Q: What is the target, and where does the binder sit?

A: It is a DUF4440 domain-containing protein from the leotiomyceta fungi. The modelled site spans loops, strands and a little helix, mixing hydrophobic and charged residues.

Q: Here is the target: MNPLLHDTILALEDQTWKALKHSGTALLPFLSHDCIMLFPMGMKVSAKTSPNLEDVMRSEAFIPWKRYRLNDVEVTPLGTEAAIISYRVVATRQHVAEDDDEEQDEFRALISSTWRKDPEAGKWLMVVHQQTPYPNDIDD

And the starting nanobody: QLQLVESGGGLVQAGGSMRLSCAASRNDGIDSMGWHRQAPGKQRELVAKISDYSTKYADSVKGRFTISRDNTKNTVYLQMNSLKVEDTAVYYCAAYIRNLGLEYWGQGTQVTVSS

The two are predicted to dock like this:
């Protein structure tokens, strides 16, 4: 119903993936201070966890994404000041030893992110991000 | 803040054996660990990697090197048999927290194989 909201939220989500092709630090401007990340295998990361979200994203150990593709995108408005985006991602990371390391480790997941318009900043910030991965060639 | 400490390097004669160890300061979220090496004038290359699902070896070390991991999954070993002069390198331990996109490296340990 609101194609401008859909395009706005999709563009923001895509910019977060583009940022993560450069570094974890590049993601931080998109995040609300109370952002919660729910990573696979029970890994919750926020300002209150150890390691906290800033530590994870600023870490020199962070491996940027090499490429990604978002599919099956849906944006669900939560009133006028918030929205959920859901999609399927296929992505691969840049590895330090890219010459003969694992080259076939595609990340596949259903993703949801919640965006909220920050009333003080007047801009959209991510408040929740959740990844539900699934295997690449699952038959079992 | 995750630290990897390698040990076990040194000087060994060709045909000899050596065992490297690497301990991570904690194990939360580590899904795989491995060894890379860098010989003088060469790029760093994978030697061996172990996860819950598999092991992987460089072709140049298959049949001679064996990677293993302890029950806590935060210590990895590299048993190096039938060593050759071309195995001379600095050996680096690596640990991966793939769900967070993190890859940690140790300081490296020198292995020198003399003829």
């Amino acid at each position: 119903m609101n194609p401008l909201l859909h395009d706005t939220i999709l563009a923001l989500e895509d910019q977060t993936w583009k940022a993560l092709k450069h570094s974890g630090t590049a993601l931080l401007p998109f995040l609300s201070h109370d952002c919660i990340m729910l990573f696979p295998m029970g890994m919750k990361v926020s300002a209150k966890t150890s390691p906290n979200l800033e530590d994870v994203m600023r870490s020199e150990a962070f491996i940027p994404w090499k490429r990604y593709r978002l599919n099956d995108v849906e944006v669900t408005p939560l009133g006028t000041e918030a929205a959920i985006i859901s999609y399927r991602v296929v992505a691969t990371r840049q590895h330090v030893a890219e010459d003969d390391d694992e080259e076939q480790d595609e990340f596949r997941a259903l993703i949801s992110s919640t965006w909220r318009k920050d009333p003080e900043a007047g801009k959209w910030l991510m408040v929740v991000h959740q990844q539900t991965p699934y295997p690449n060639d699952i038959d079992d | 803040q995750l630290q990897l400490v390698e040990s076990g390097g040194g000087l060994v004669q060709a045909g000899g054996s050596m065992r490297l160890s690497c301990a991570a300061s904690r194990n939360d979220g580590i899904d795989s660990m491995g060894w890379h090496r860098q010989a003088p004038g060469k790029q760093r290359e994978l030697v061996a990697k172990i996860s819950d699902y598999s092991t992987k070896y460089a072709d140049s070390v298959k049949g001679r090197f064996t990677i293993s991991r302890d029950n806590t999954k935060n210590t990895v070993y590299l048993q190096m048999n039938s060593l050759k002069v071309e195995d001379t390198a600095v050996y680096y331990c690596a640990a991966y927290i793939r769900n967070l996109g993190l890859e940690y490296w140790g300081q490296g340990t020198q292995v020198t194989v003399s003829s």

How should I read the outcomes?

A: All structures and effects here are model predictions, untested by experiment. Numbering runs sequentially along each chain, without an antibody scheme. Each candidate edits the template, the best binder so far.

Q: Binder Tyr53 in CDR2 has no steady contact, while Arg98 in CDR3 forms salt bridges with target Glu102 and Asp105. Should I prioritize Y53D with R98E?

A: No particular reason; predicted binding is about unchanged, so the template stays. Neither new residue holds a contact, suggesting the bridges are dispensable, unless the edits offset each other.

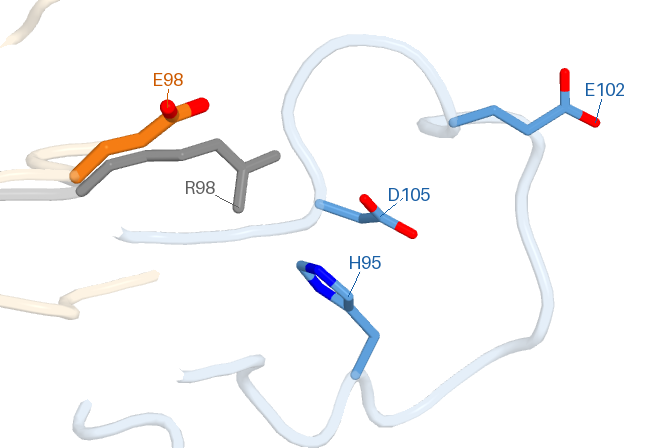
R98E is shown with the old side chain gray, the new one orange, and target His95, Glu102 and Asp105 blue. In every panel, a dashed line is a polar contact in that particular model; the text goes by what most predictions agree on, which may be fewer bonds.

Q: Binder Asn99 in CDR3 rests against target Pro40. Does N99I with R98E do anything to binding?

A: Yes, it greatly weakens predicted binding. No reliable pose emerges. Isoleucine may fit poorly, though this pair doesn't isolate it.

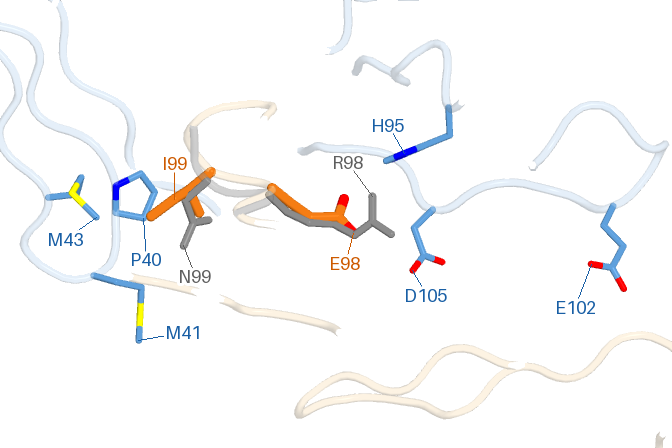
N99I and R98E are shown with target Pro40, Met43, Glu102 and Asp105.

Q: Binder Asp28 in CDR1 has no steady contact. Glu103 in CDR3 shares a backbone hydrogen bond with target Ala61 and touches target Ile63. Is the D28L, E103L candidate stronger than the template?

A: Yes, it is predicted stronger and becomes the template. Leu103 keeps those contacts and adds target Val96. Leu28 grazes target Met43 and Pro51, while binder Ile97 loses its contact with that methionine. Leucine probably suits these nonpolar surfaces better than an acid, but neither edit can take sole credit.

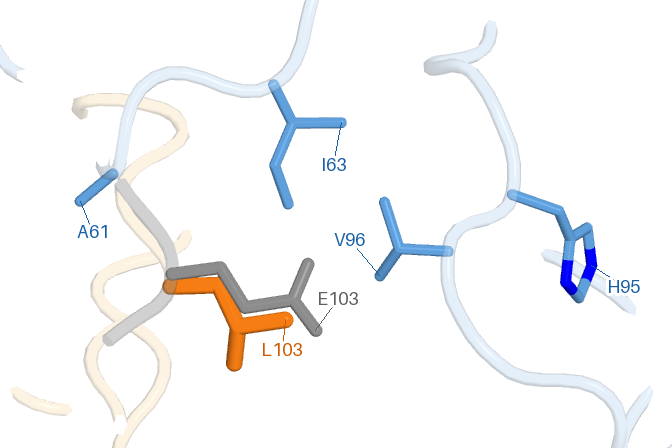
E103L is shown with target Ala61, Ile63 and Val96.

Q: Binder Arg98 now pairs with target Asp105, and Leu100 in CDR3 lies against target Phe39 and Met43. Should I prioritize R98E with L100W?

A: No, deprioritize it; expected binding falls sharply. The binder has no convincing placement, perhaps because tryptophan is too bulky for leucine's space.

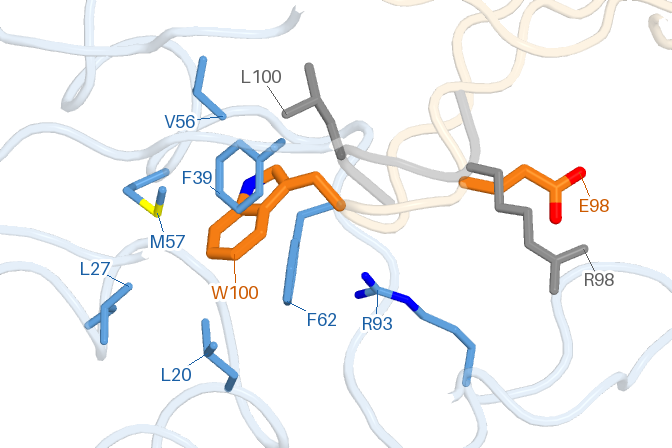
L100W and R98E are shown with target Phe39, Val56, Phe62 and Arg93.

Q: Binder Ser54 in CDR2 lacks a steady contact, and Asn99 touches target Pro40 and Met43. Does S54G with N99V affect binding at all?

A: Yes, it strengthens predicted binding, and both edits carry forward. Val99 sits against target Pro40 and Met41. A small hydrophobic side chain plausibly suits that patch, though Gly54 may contribute.

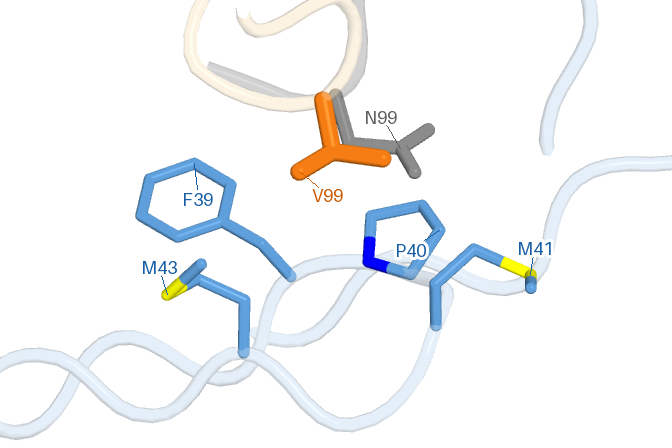
N99V is shown with target Phe39, Pro40, Met41 and Met43.

Q: Binder Val99 occupies that patch, and Gly101 in CDR3 hydrogen-bonds to target Ile63, backbone to backbone. Is the V99M, G101E candidate a stronger binder?

A: No, it is predicted far weaker, with no dependable pose. Methionine may be too long, or glutamate may crowd the backbone pairing that glycine allows.

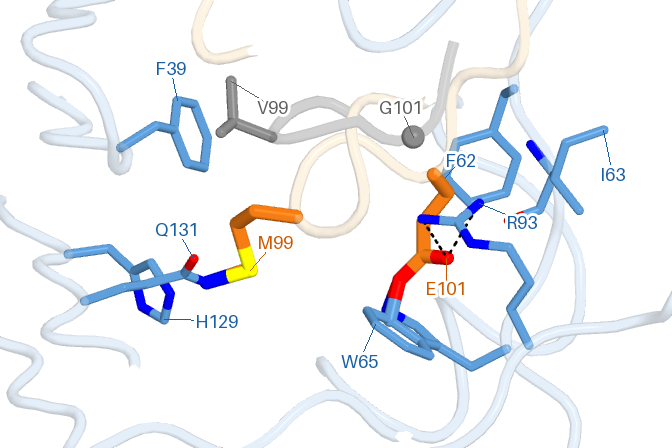
G101E and V99M are shown with target Phe39, Phe62, Ile63 and Trp65.

Q: Binder Asp52 in CDR2 has no lasting target contact. Does D52A deserve priority?

A: Not particularly; computed binding is much the same, and the template stays. Alanine makes no steady contact either, which probably explains it.

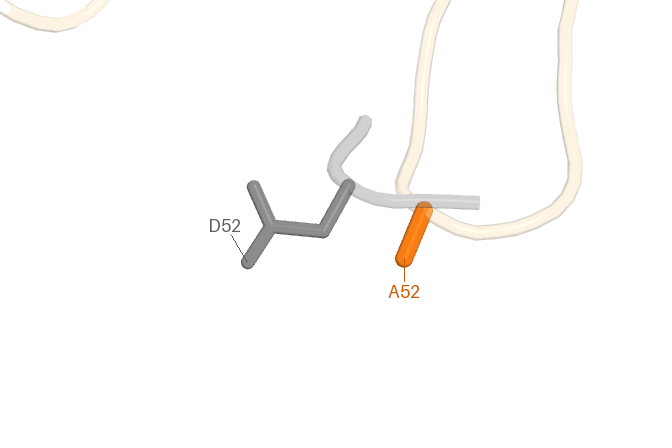
D52A is shown with no target residue close enough to draw.

Q: In CDR3, Leu100 touches target Phe39 and Met43, and Leu102 touches target Ala61 and Phe62. Does L100I with L102N do anything?

A: Yes, it severely weakens modelled binding, leaving the pose uncertain. Isoleucine branches closer to the backbone and asparagine is polar, so either could spoil the hydrophobic fit.

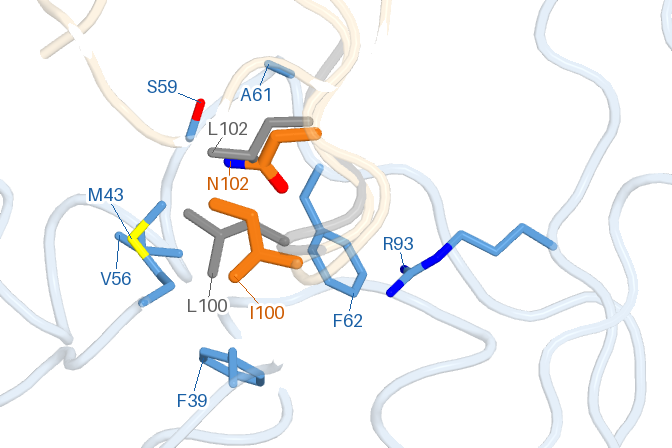
L100I and L102N are shown with target Phe39, Met43, Ala61 and Phe62.

Q: Binder Arg98 pairs with target Asp105 and hydrogen-bonds to the backbone of target Gln104. Is R98E alone stronger than the template?

A: No, it is predicted about equivalent and isn't kept. Glu98 brushes target Arg93. Binder Arg44 gains a backbone hydrogen bond with the target's own Glu98, while binder Arg26 loses its bond to target Ser50. This tolerance suggests that N99I and L100W drive their pairs' losses.

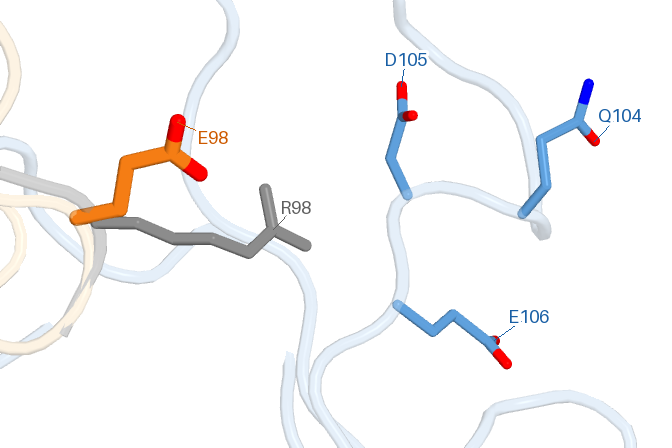
R98E is shown with target Gln104, Asp105 and Glu106.

Q: Binder Val99 contacts target Pro40 and Met41. Should I prioritize V99D?

A: No, deprioritize it; predicted binding falls. Aspartate keeps target Pro40 but loses Met41, and a charge is probably costly against this nonpolar patch.

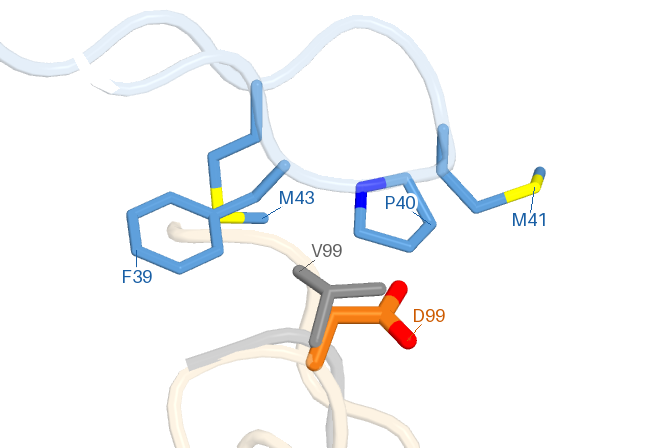
V99D is shown with target Phe39, Pro40, Met41 and Met43.

Q: Binder Leu100 meets target Phe39 and Met43, while Leu103 bonds to target Ala61 and touches target Ile63 and Val96. Does L100K with L103V change binding?

A: Yes, predicted binding is much weaker, and no trustworthy pose remains. Lysine may bury a charge, and valine may lack leucine's reach.

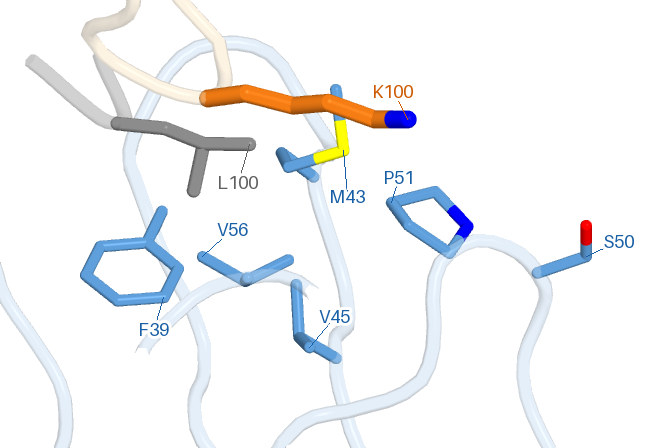
L100K is laid onto the earlier design's pose, with target Phe39, Met43 and Val56.

Q: Binder Tyr53 has no steady target contact. Is Y53D alone a stronger binder?

A: Yes, it is predicted stronger and becomes the template. Asp53 has no steady contact either, so local contacts don't explain the gain. Elsewhere, binder Gln1 meets target Asp55, binder Arg26 hydrogen-bonds to target Ser50's backbone, and binder Lys56 forms a salt bridge with target Asp101. The effect may be indirect.

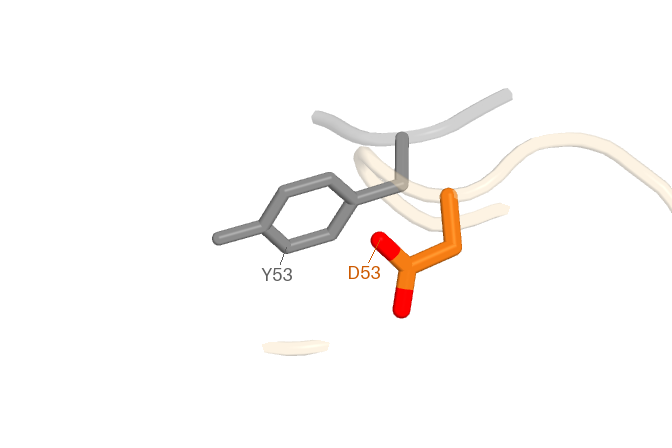
Y53D is shown with no target residue near enough to draw.

Q: Binder Arg98 now only skims target Arg93 and Asp105. Should I prioritize R98K?

A: No particular reason; expected binding hardly moves, so arginine stays. Lysine just grazes target Arg93, consistent with a peripheral position.

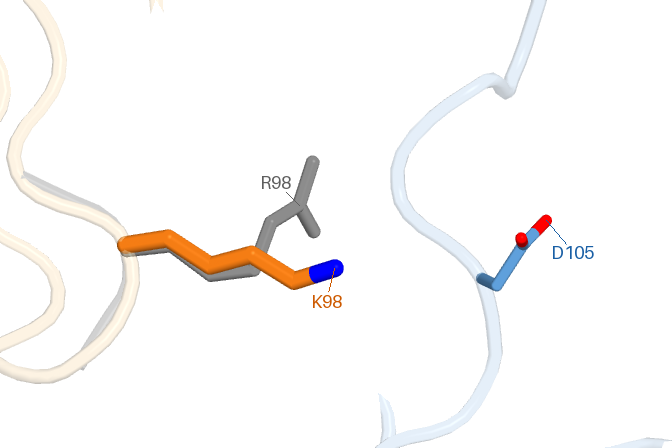
R98K is shown with target Asp105.

Q: Binder Lys49 in CDR2 brushes target Asp99, and Leu103 still contacts target Ala61, Ile63 and Val96. Does K49D with L103Q do anything to binding?

A: Yes, it weakens predicted binding. Asp49 has no steady contact, and Gln103 keeps the backbone bond and target Ile63 but loses target Val96. The contacts gained with Y53D also vanish. Reduced packing or repulsion from the target's acidic loop could be responsible.

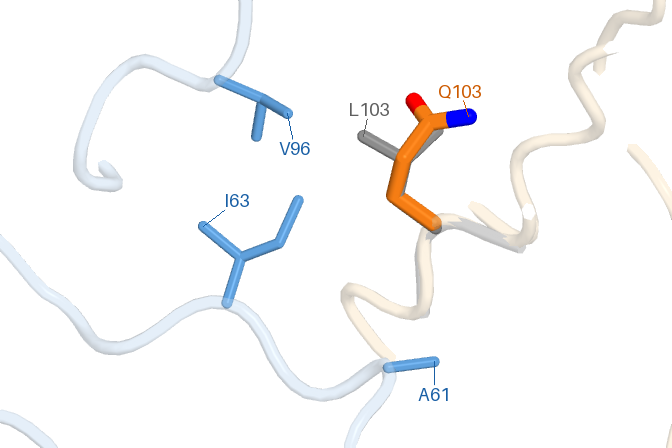
L103Q is shown with target Ala61, Ile63 and Val96.

Q: Binder Leu102 lies against target Ala61 and Phe62. Is L102W stronger than the template?

A: No, it is predicted far weaker, without a reliable pose. Tryptophan is also hydrophobic, so size or shape is the likely problem.

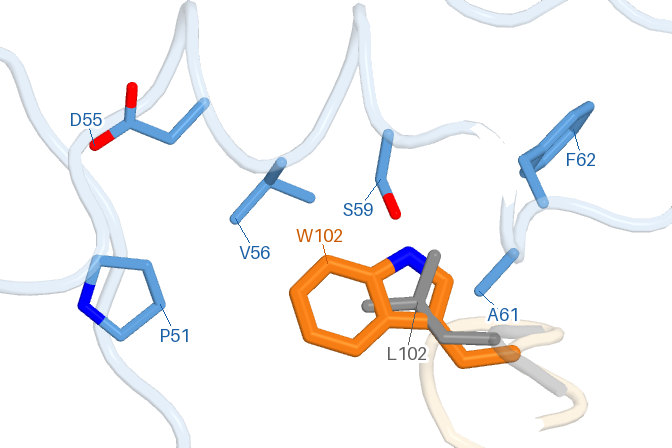
L102W is shown with target Val56, Ser59, Ala61 and Phe62.

Q: Which design comes out best overall?

A: The one carrying D28L, Y53D, S54G, N99V and E103L. It is predicted to bind far better than the start, with a confidently modelled interface.

Its sequence is: QLQLVESGGGLVQAGGSMRLSCAASRNLGIDSMGWHRQAPGKQRELVAKISDDGTKYADSVKGRFTISRDNTKNTVYLQMNSLKVEDTAVYYCAAYIRVLGLLYWGQGTQVTVSS

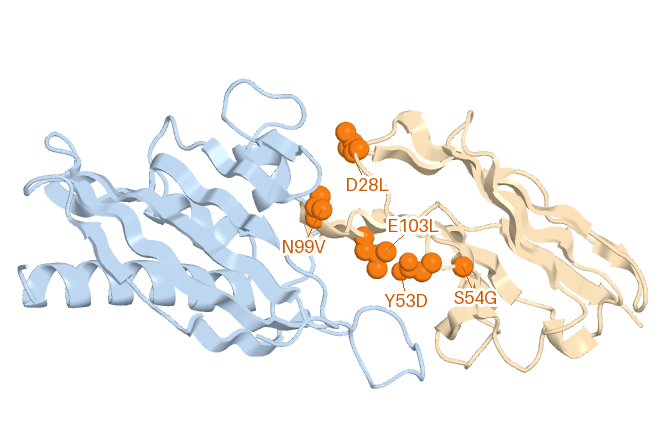
The whole complex shows the target pale blue, the binder pale orange, and side chains that differ from the start as orange spheres.

Q: What does this target want from a binder?

A: The predictions favor a closely fitting, hydrophobic CDR3. Val99 covers target Pro40, Met41 and Met43; Leu100 meets target Phe39, Met43 and Val56; Leu102 lies on target Ala61 and Phe62; and Leu103 reaches target Ile63 and Val96. Backbone hydrogen bonds join binder Gly101 to target Ile63 and binder Leu103 to target Ala61.

Elsewhere on the binder, they favor Asp53 and tolerate either charge at 98. They argue against aspartate at 99 and tryptophan at 102. Less certainly, because those edits come in pairs, they discourage larger residues at 99, replacing Leu100 or Gly101, polar residues at 102 or 103, and an acid at 49.